# Tuning a minibinder against a gammaproteobacterial ferredoxin

The target is a ferredoxin from Gammaproteobacteria, or possibly one domain of it.

Target sequence: MTHHSAEHRSPEMNECIDNCTRCHAICLETISYCLSKGGKHAEPSHIALMSVCADICATSADAMLRGAEVHQYTCGACAEVCRKCADHCASMGEDAEMQRCADICRRCADTCARMAA

The site is mostly helical, with hydrophobic residues such as Val52, Val70, Tyr73 and Ala77 among charged ones such as Asp55, Arg66 and Glu80. The binder has 71 residues.

Starting binder: SSERRAALARYLVEDFLKSGFADDYFDGLSDSEFIKVLEAALEVFKGDEDENFRMILEAMLKNAKRKAAKS

Computed backbone of the complex, before any changes:
Amino acid sequence: MTHHSAEHRSPEMNECIDNCTRCHAICLETISYCLSKGGKHAEPSHIALMSVCADICATSADAMLRGAEVHQYTCGACAEVCRKCADHCASMGEDAEMQRCADICRRCADTCARMAA
Amino acid sequence: SSERRAALARYLVEDFLKSGFADDYFDGLSDSEFIKVLEAALEVFKGDEDENFRMILEAMLKNAKRKAAKS
């Protein structure tokens, strides 16, 4: 069996990378959904928060995949931003797309917080 | 080093602009050293720079300070 990087990282870090990758993708999809929906969903501060969340998730996954020590600082920031994004998405009422985004952001924040230690 | 710190701060900014952390340029820095790099990077991000990068740098600084306080 060929040796590869995922087998050399802890299962916890691999889970964090997966959550960050999914959170990045879902935040981008959710931005598109919110802009199409309009109204409070398209509020600039809401779009900006999801955009920042997508960026820090991609940055954190990249740092972890490269083995860069800086991941402990980017993951700390990612945990904070993702938690804020999840809270705001959850506050938007009964909306399946908002709950989907909130759920992945919360999971990402949890795993990122563990990587930031 | 204040000159090296400024160079690292500019590099941190450029890496964000290039859509990803490049590599191990920041490896080996203590928490206090990285905090100073982040503070210098925030001085570079003045005026009308991308708000996303500024928010990320501020979150990184807050969390780096929290990490340093625990050690």

Every structure and effect described here is computed, not measured. Each variant changes the incumbent, the best binder so far, and is compared with it. Below, residues are the binder's unless marked as the target's.

## Asparagine 52 to valine, methionine 55 to isoleucine, lysine 67 to serine

Asn52 hydrogen-bonds to target Ser51 and Asp55 and, like Met55, touches target Val52. Lys67 hydrogen-bonds to target Gln72. True or false: these changes would favor binding.

False; predicted binding falls sharply, and the binder has no reliable placement. Valine cannot make the side-chain hydrogen bonds, and serine is probably too short to replace lysine.

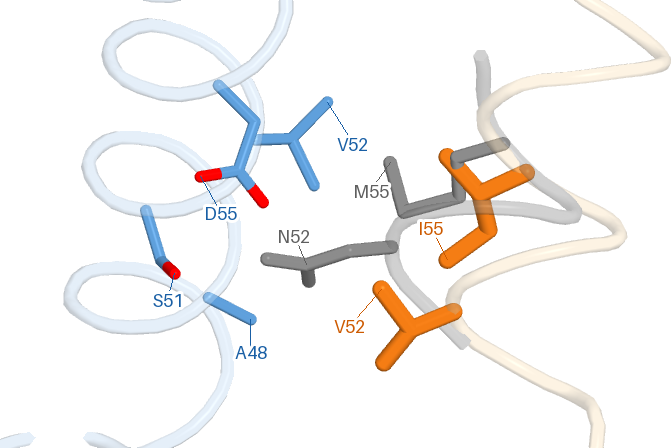
Asparagine 52 to valine and methionine 55 to isoleucine, overlaid on the earlier pose near target Val52 and Asp55, with old side chains gray, new ones orange and target residues blue. Each close-up shows one of several predicted models, with close polar atoms joined by dashes; a bond that most other predictions lack is treated as absent in the text.

## Phenylalanine 21 to glutamate, asparagine 52 to leucine, lysine 62 to asparagine

Phe21 rests against target Thr59 and Thr74, Asn52 bonds to target Ser51 and Asp55, and Lys62 pairs with target Glu80. Do these changes affect binding?

They seem to: modelled binding weakens greatly, leaving the pose uncertain. Putting charge at a packing position and removing polar partners could both contribute.

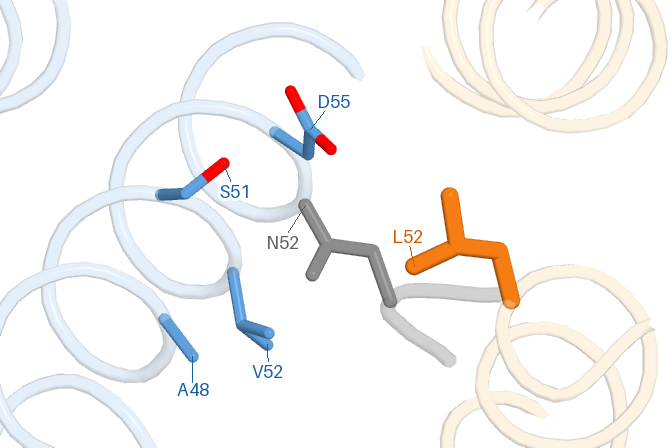
Asparagine 52 to leucine, overlaid on the earlier pose near target Ser51 and Asp55.

## Aspartate 27 to asparagine, asparagine 52 to phenylalanine

Asp27 bonds to the backbone of target Glu69, despite their like charges, and Asn52 sits by target Val52 and Asp55. Does this variant lose affinity?

Yes, much predicted affinity is lost, and no dependable pose emerges. Every loser so far makes position 52 hydrophobic, which suggests that polarity helps there, though the change never comes alone.

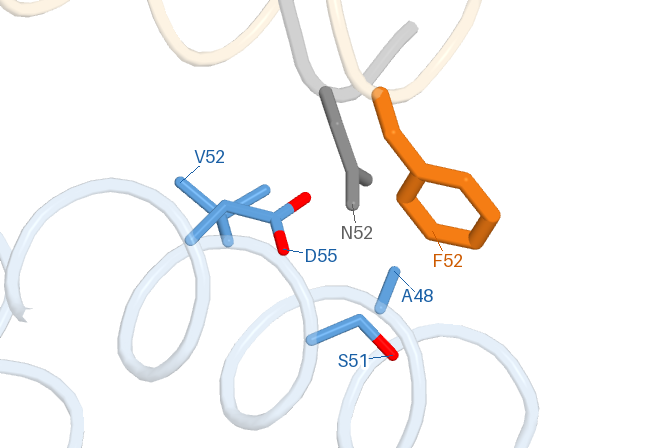
Asparagine 52 to phenylalanine near target Ser51, Val52 and Asp55.

## Aspartate 23 to asparagine, phenylalanine 34 to leucine, arginine 66 to glutamate

Asp23 grazes target Ala68, Phe34 lies against target Val70 and Tyr73, and Arg66 has no lasting partner. Do these changes weaken the interaction?

Yes, severely in the prediction, with no trustworthy pose. Leucine may fit Tyr73 poorly, or glutamate may repel target Glu80.

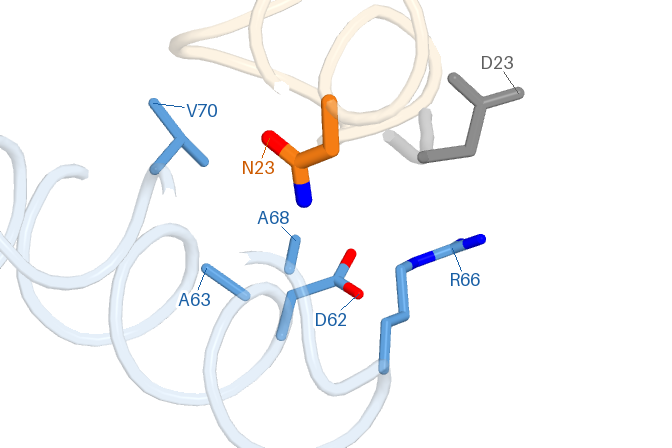
Aspartate 23 to asparagine near target Arg66, Ala68 and Val70.

## Alanine 22 to proline, lysine 67 to glutamate

The backbone of Ala22 bonds to target Arg66, and Lys67 bonds to target Gln72. How does binding shift, if at all?

Computed binding shifts far downward, and the placement is unresolved. Proline may distort helix 2, while glutamate lacks lysine's reach and hydrogen-bond donor.

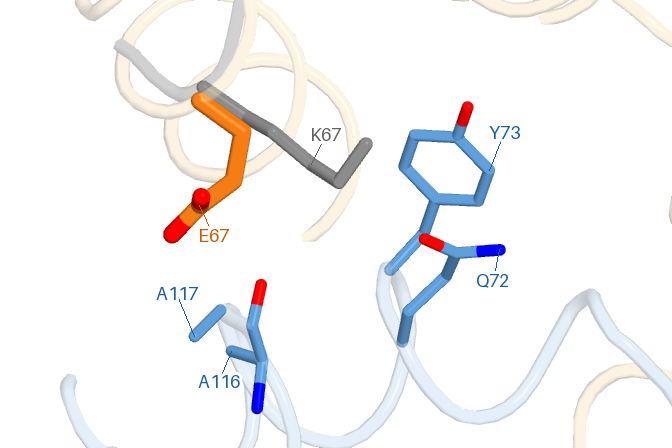
Lysine 67 to glutamate, overlaid on the earlier pose near target Gln72 and Tyr73.

## Phenylalanine 21 to methionine, asparagine 63 to valine

Phe21 contacts target Thr59 and Thr74, while Asn63 bonds to target Glu80 and the backbone of target Gly76. True or false: these changes would favor binding.

True, by prediction, and this variant becomes the incumbent. Met21 only brushes target Asp62 and Arg66, but Val63 nestles against target Tyr73 and Gly76. Binder Arg66 gains a salt bridge to target Glu80, and Lys67 reaches the backbone of target Ala116. Hydrophobic cover for Tyr73 may outweigh the lost hydrogen bonds.

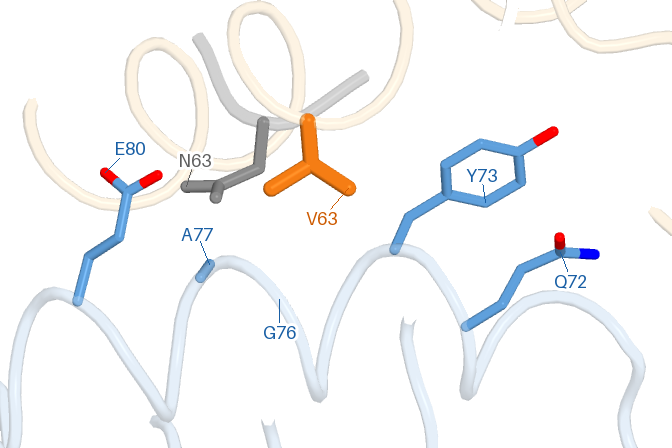
Asparagine 63 to valine near target Tyr73, Gly76 and Glu80.

## Phenylalanine 34 to methionine, phenylalanine 53 to isoleucine

Phe34 touches target Val70 and Tyr73, while Phe53 has no regular target contact. Do these changes affect binding?

They seem to: predicted binding improves, and both are kept. Met34 retains only Tyr73, and Ile53 stays clear of the target, so the contacts do not explain the gain.

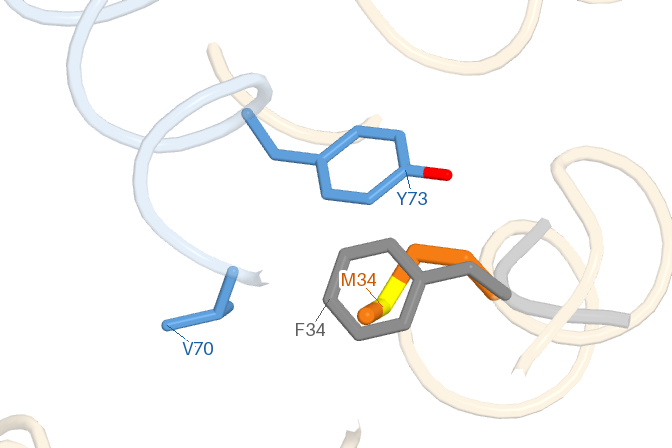
Phenylalanine 34 to methionine beside target Val70 and Tyr73.

## Aspartate 23 to glutamate, leucine 29 to isoleucine, alanine 64 to arginine

Asp23 skims target Ala68 and Val70. Leu29 grazes target Tyr73, and Ala64 sits against that ring. Does this variant lose affinity?

Yes, expected affinity drops steeply, with no reliable pose. Arginine probably needs more room than Tyr73 leaves.

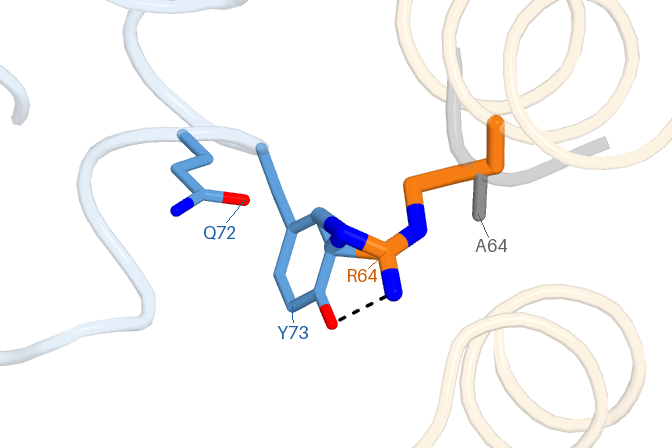
Alanine 64 to arginine beside target Gln72 and Tyr73.

## Alanine 22 to valine, alanine 64 to valine

Ala22 contacts target Asp62, Ala63 and Arg66, with backbone hydrogen bonds to the charged pair. Ala64 meets target Tyr73. Do these changes weaken the interaction?

Yes, greatly in the model. Both valines keep their neighbors, but those hydrogen bonds vanish, Val63 and Lys67 lose Tyr73, and Lys67 stops leaning on target Gln72. Even modest extra bulk may wedge the surfaces apart.

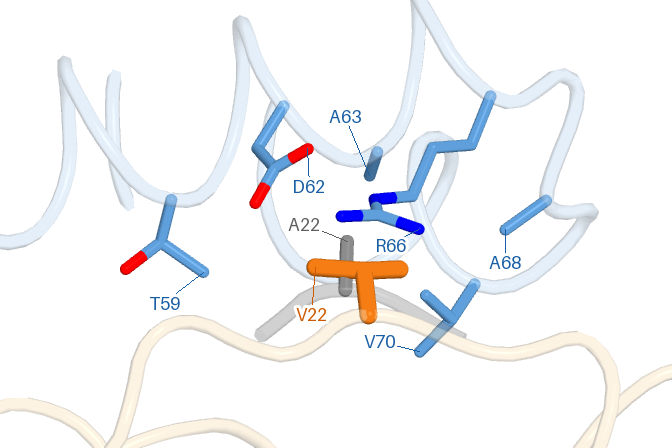
Alanine 22 to valine near target Asp62, Ala63 and Arg66.

## Leucine 29 to aspartate, isoleucine 56 to valine, methionine 60 to alanine

Leu29 brushes target Tyr73, Ile56 meets target Val52 and Ile56, and Met60 covers target Tyr73 and Thr74. Which way does binding shift, if either?

It shifts far downward in the prediction, and the pose is unsettled. Alanine may leave a cavity beside Tyr73, and aspartate brings charge near the ring.

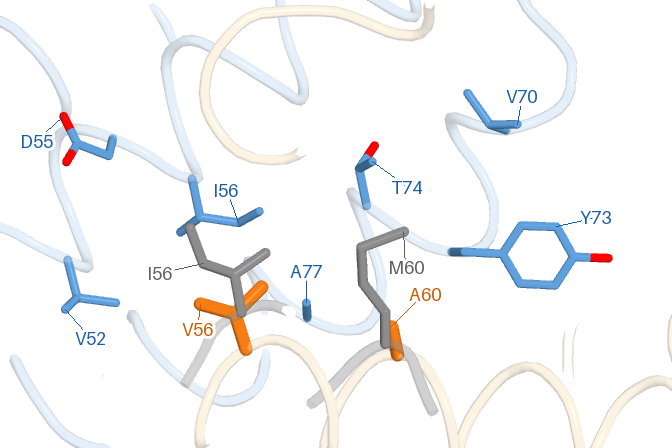
Isoleucine 56 to valine and methionine 60 to alanine near target Val52, Ile56, Tyr73 and Thr74.

## Leucine 17 to phenylalanine, arginine 66 to tyrosine

Leu17 lightly touches target Thr59, and Arg66 forms a salt bridge with target Glu80. True or false: these changes would favor binding.

False; they are predicted to disfavor it. Phe17 settles against Thr59, but Tyr66 finds no partner, Ala22 loses packing, and Asn52 releases target Asp55. The new contact apparently cannot repay these losses.

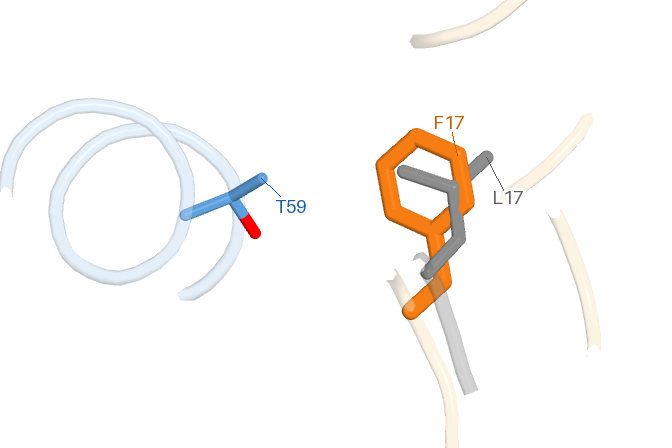
Leucine 17 to phenylalanine beside target Thr59.

## Isoleucine 56 to arginine, alanine 59 to glutamate

Ile56 lies against target Val52 and Ile56, and Ala59 against target Ala77. Do these changes affect binding?

They seem to: computed binding collapses, with no credible placement. Long, charged side chains probably fit this snug hydrophobic patch badly, and glutamate may also repel target Glu80.

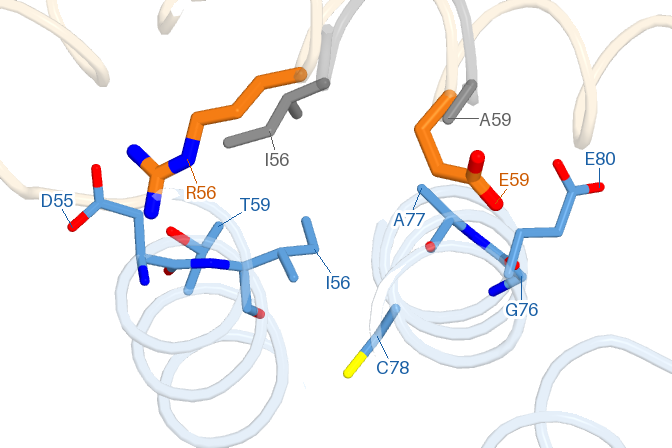
Isoleucine 56 to arginine and alanine 59 to glutamate, overlaid on the earlier pose near target Ile56, Ala77 and Glu80.

## Serine 19 to glycine, aspartate 23 to valine, isoleucine 56 to valine

Ser19 has no consistent partner, Asp23 skims target Ala68 and Val70, and Ile56 meets target Val52 and Ile56. Does this variant lose affinity?

No, it gains considerable predicted affinity and becomes the incumbent. The pose shifts: the Gly19 backbone bonds to target Thr59, Val56 moves onto target Ala77, and Val23 makes only glancing contacts. Leu17 now lies across target Val52, Asp55 and Ile56, while Phe16 and Ala22 give up some packing.

Glycine's flexibility and the smaller Val56 may let helix 1 settle in. Valine 56 also appeared in an earlier loser, so its value may depend on its companions.

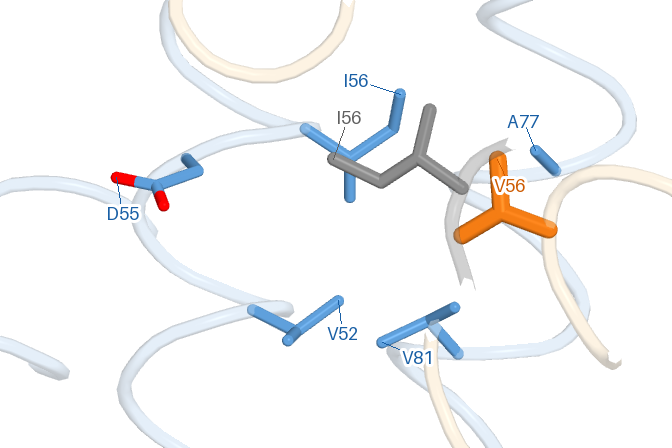
Isoleucine 56 to valine near target Val52, Ile56 and Ala77.

## Alanine 22 to glutamine, asparagine 52 to aspartate

Ala22 now has no lasting target contact, and Asn52 rests on target Leu49 and Val52. Do these changes weaken the interaction?

Yes, substantially in the prediction. Gln22 finds no partner, Asp52 keeps only Val52, and Leu17 loses its new packing, although Val23 gains target Arg66. A negative charge may sit poorly between hydrophobic residues and target Asp55.

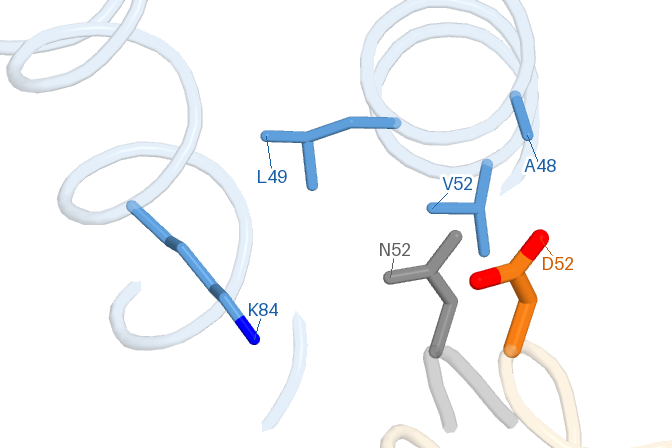
Asparagine 52 to aspartate near target Leu49 and Val52.

## Aspartate 31 to proline, aspartate 50 to asparagine, lysine 70 to arginine

Asp31 hydrogen-bonds to target Tyr73, Asp50 has no steady partner, and Lys70 grazes target Ala117. How does binding shift, if at all?

Predicted binding hardly shifts, so the incumbent stays. Pro31 merely brushes Tyr73, Asn50 and Arg70 add no contacts, and Leu17 loses target Val52. The Asp31 hydrogen bond appears dispensable in this combination.

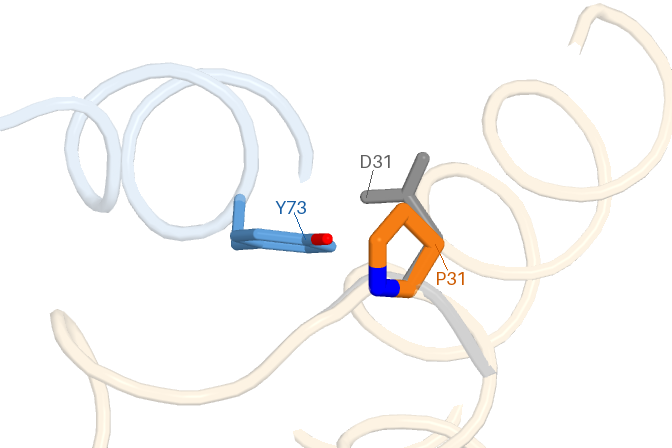
Aspartate 31 to proline beside target Tyr73.

## Lysine 18 to serine, arginine 66 to methionine, lysine 67 to phenylalanine

Lys18 pairs with target Asp55, and Arg66 bonds to the backbone of target Ala116. Lys67 bonds to target Gln72 and leans on target Tyr73. True or false: these changes would favor binding.

False; modelled binding is far weaker. Phe67 touches target Gln72, Tyr73 and Ala116, but Ser18 only grazes target Thr59, Met66 has no partner, and Leu17 loses its packing. Hydrophobic contact seems a poor substitute for these polar links.

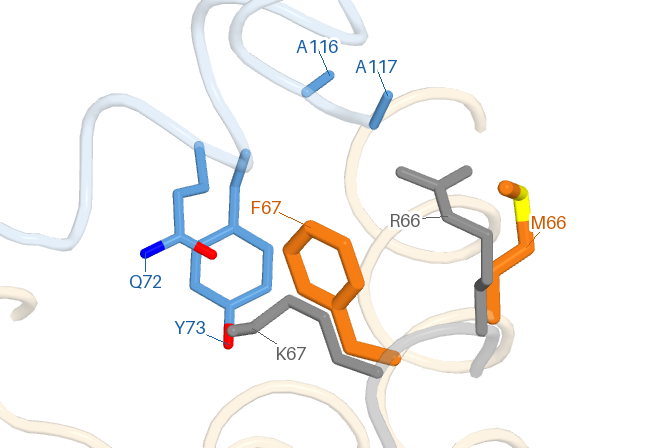
Lysine 67 to phenylalanine and arginine 66 to methionine near target Gln72, Tyr73 and Ala116.

## What this target wants from a binder

The best design carries Gly19, Met21, Val23, Met34, Ile53, Val56 and Val63. Its modelled interface is confident, and it is predicted to bind far better than the starting binder.

Final binder: SSERRAALARYLVEDFLKGGMAVDYFDGLSDSEMIKVLEAALEVFKGDEDENIRMVLEAMLKVAKRKAAKS

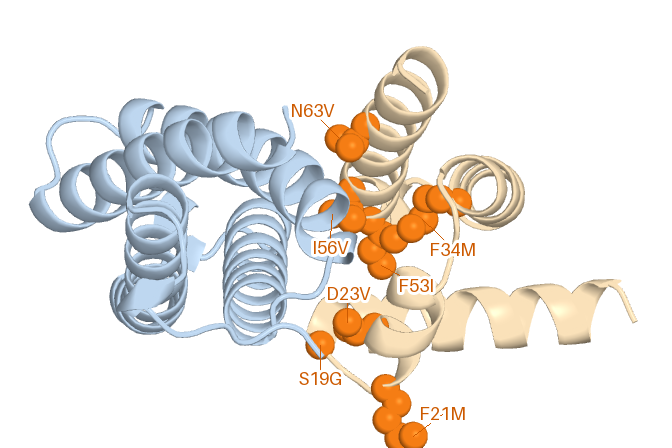
The final complex, with the target pale blue, the binder pale orange and side chains that differ from the start as orange spheres.

Because changes came in groups, single-position preferences are inferences. The predictions favor hydrophobic cover for target Tyr73 from Met34, Met60, Val63 and a small Ala64, and compact Val56 and Ala59 against target Ala77. Phe16 covers target Val70 and Thr74, Leu17 lies on target Val52 and Ile56, and flexible Gly19 offers its backbone to target Thr59.

Around this core, they favor complementary charges: Lys18 with target Asp55, Asp24 with target Arg66, Glu51 with target Lys84, and Lys62 with target Glu80. Long, basic Arg66 and Lys67 supply hydrogen bonds to target Ala116 and Gln72.

They disfavor variants that enlarge Ala22 or Ala64, put charge at 56 and 59, shorten Met60, or remove the basic side chains at 66 and 67. Asn52 is also best kept, since every variant replacing it, whether with a hydrophobic or an acidic residue, is predicted to bind far worse.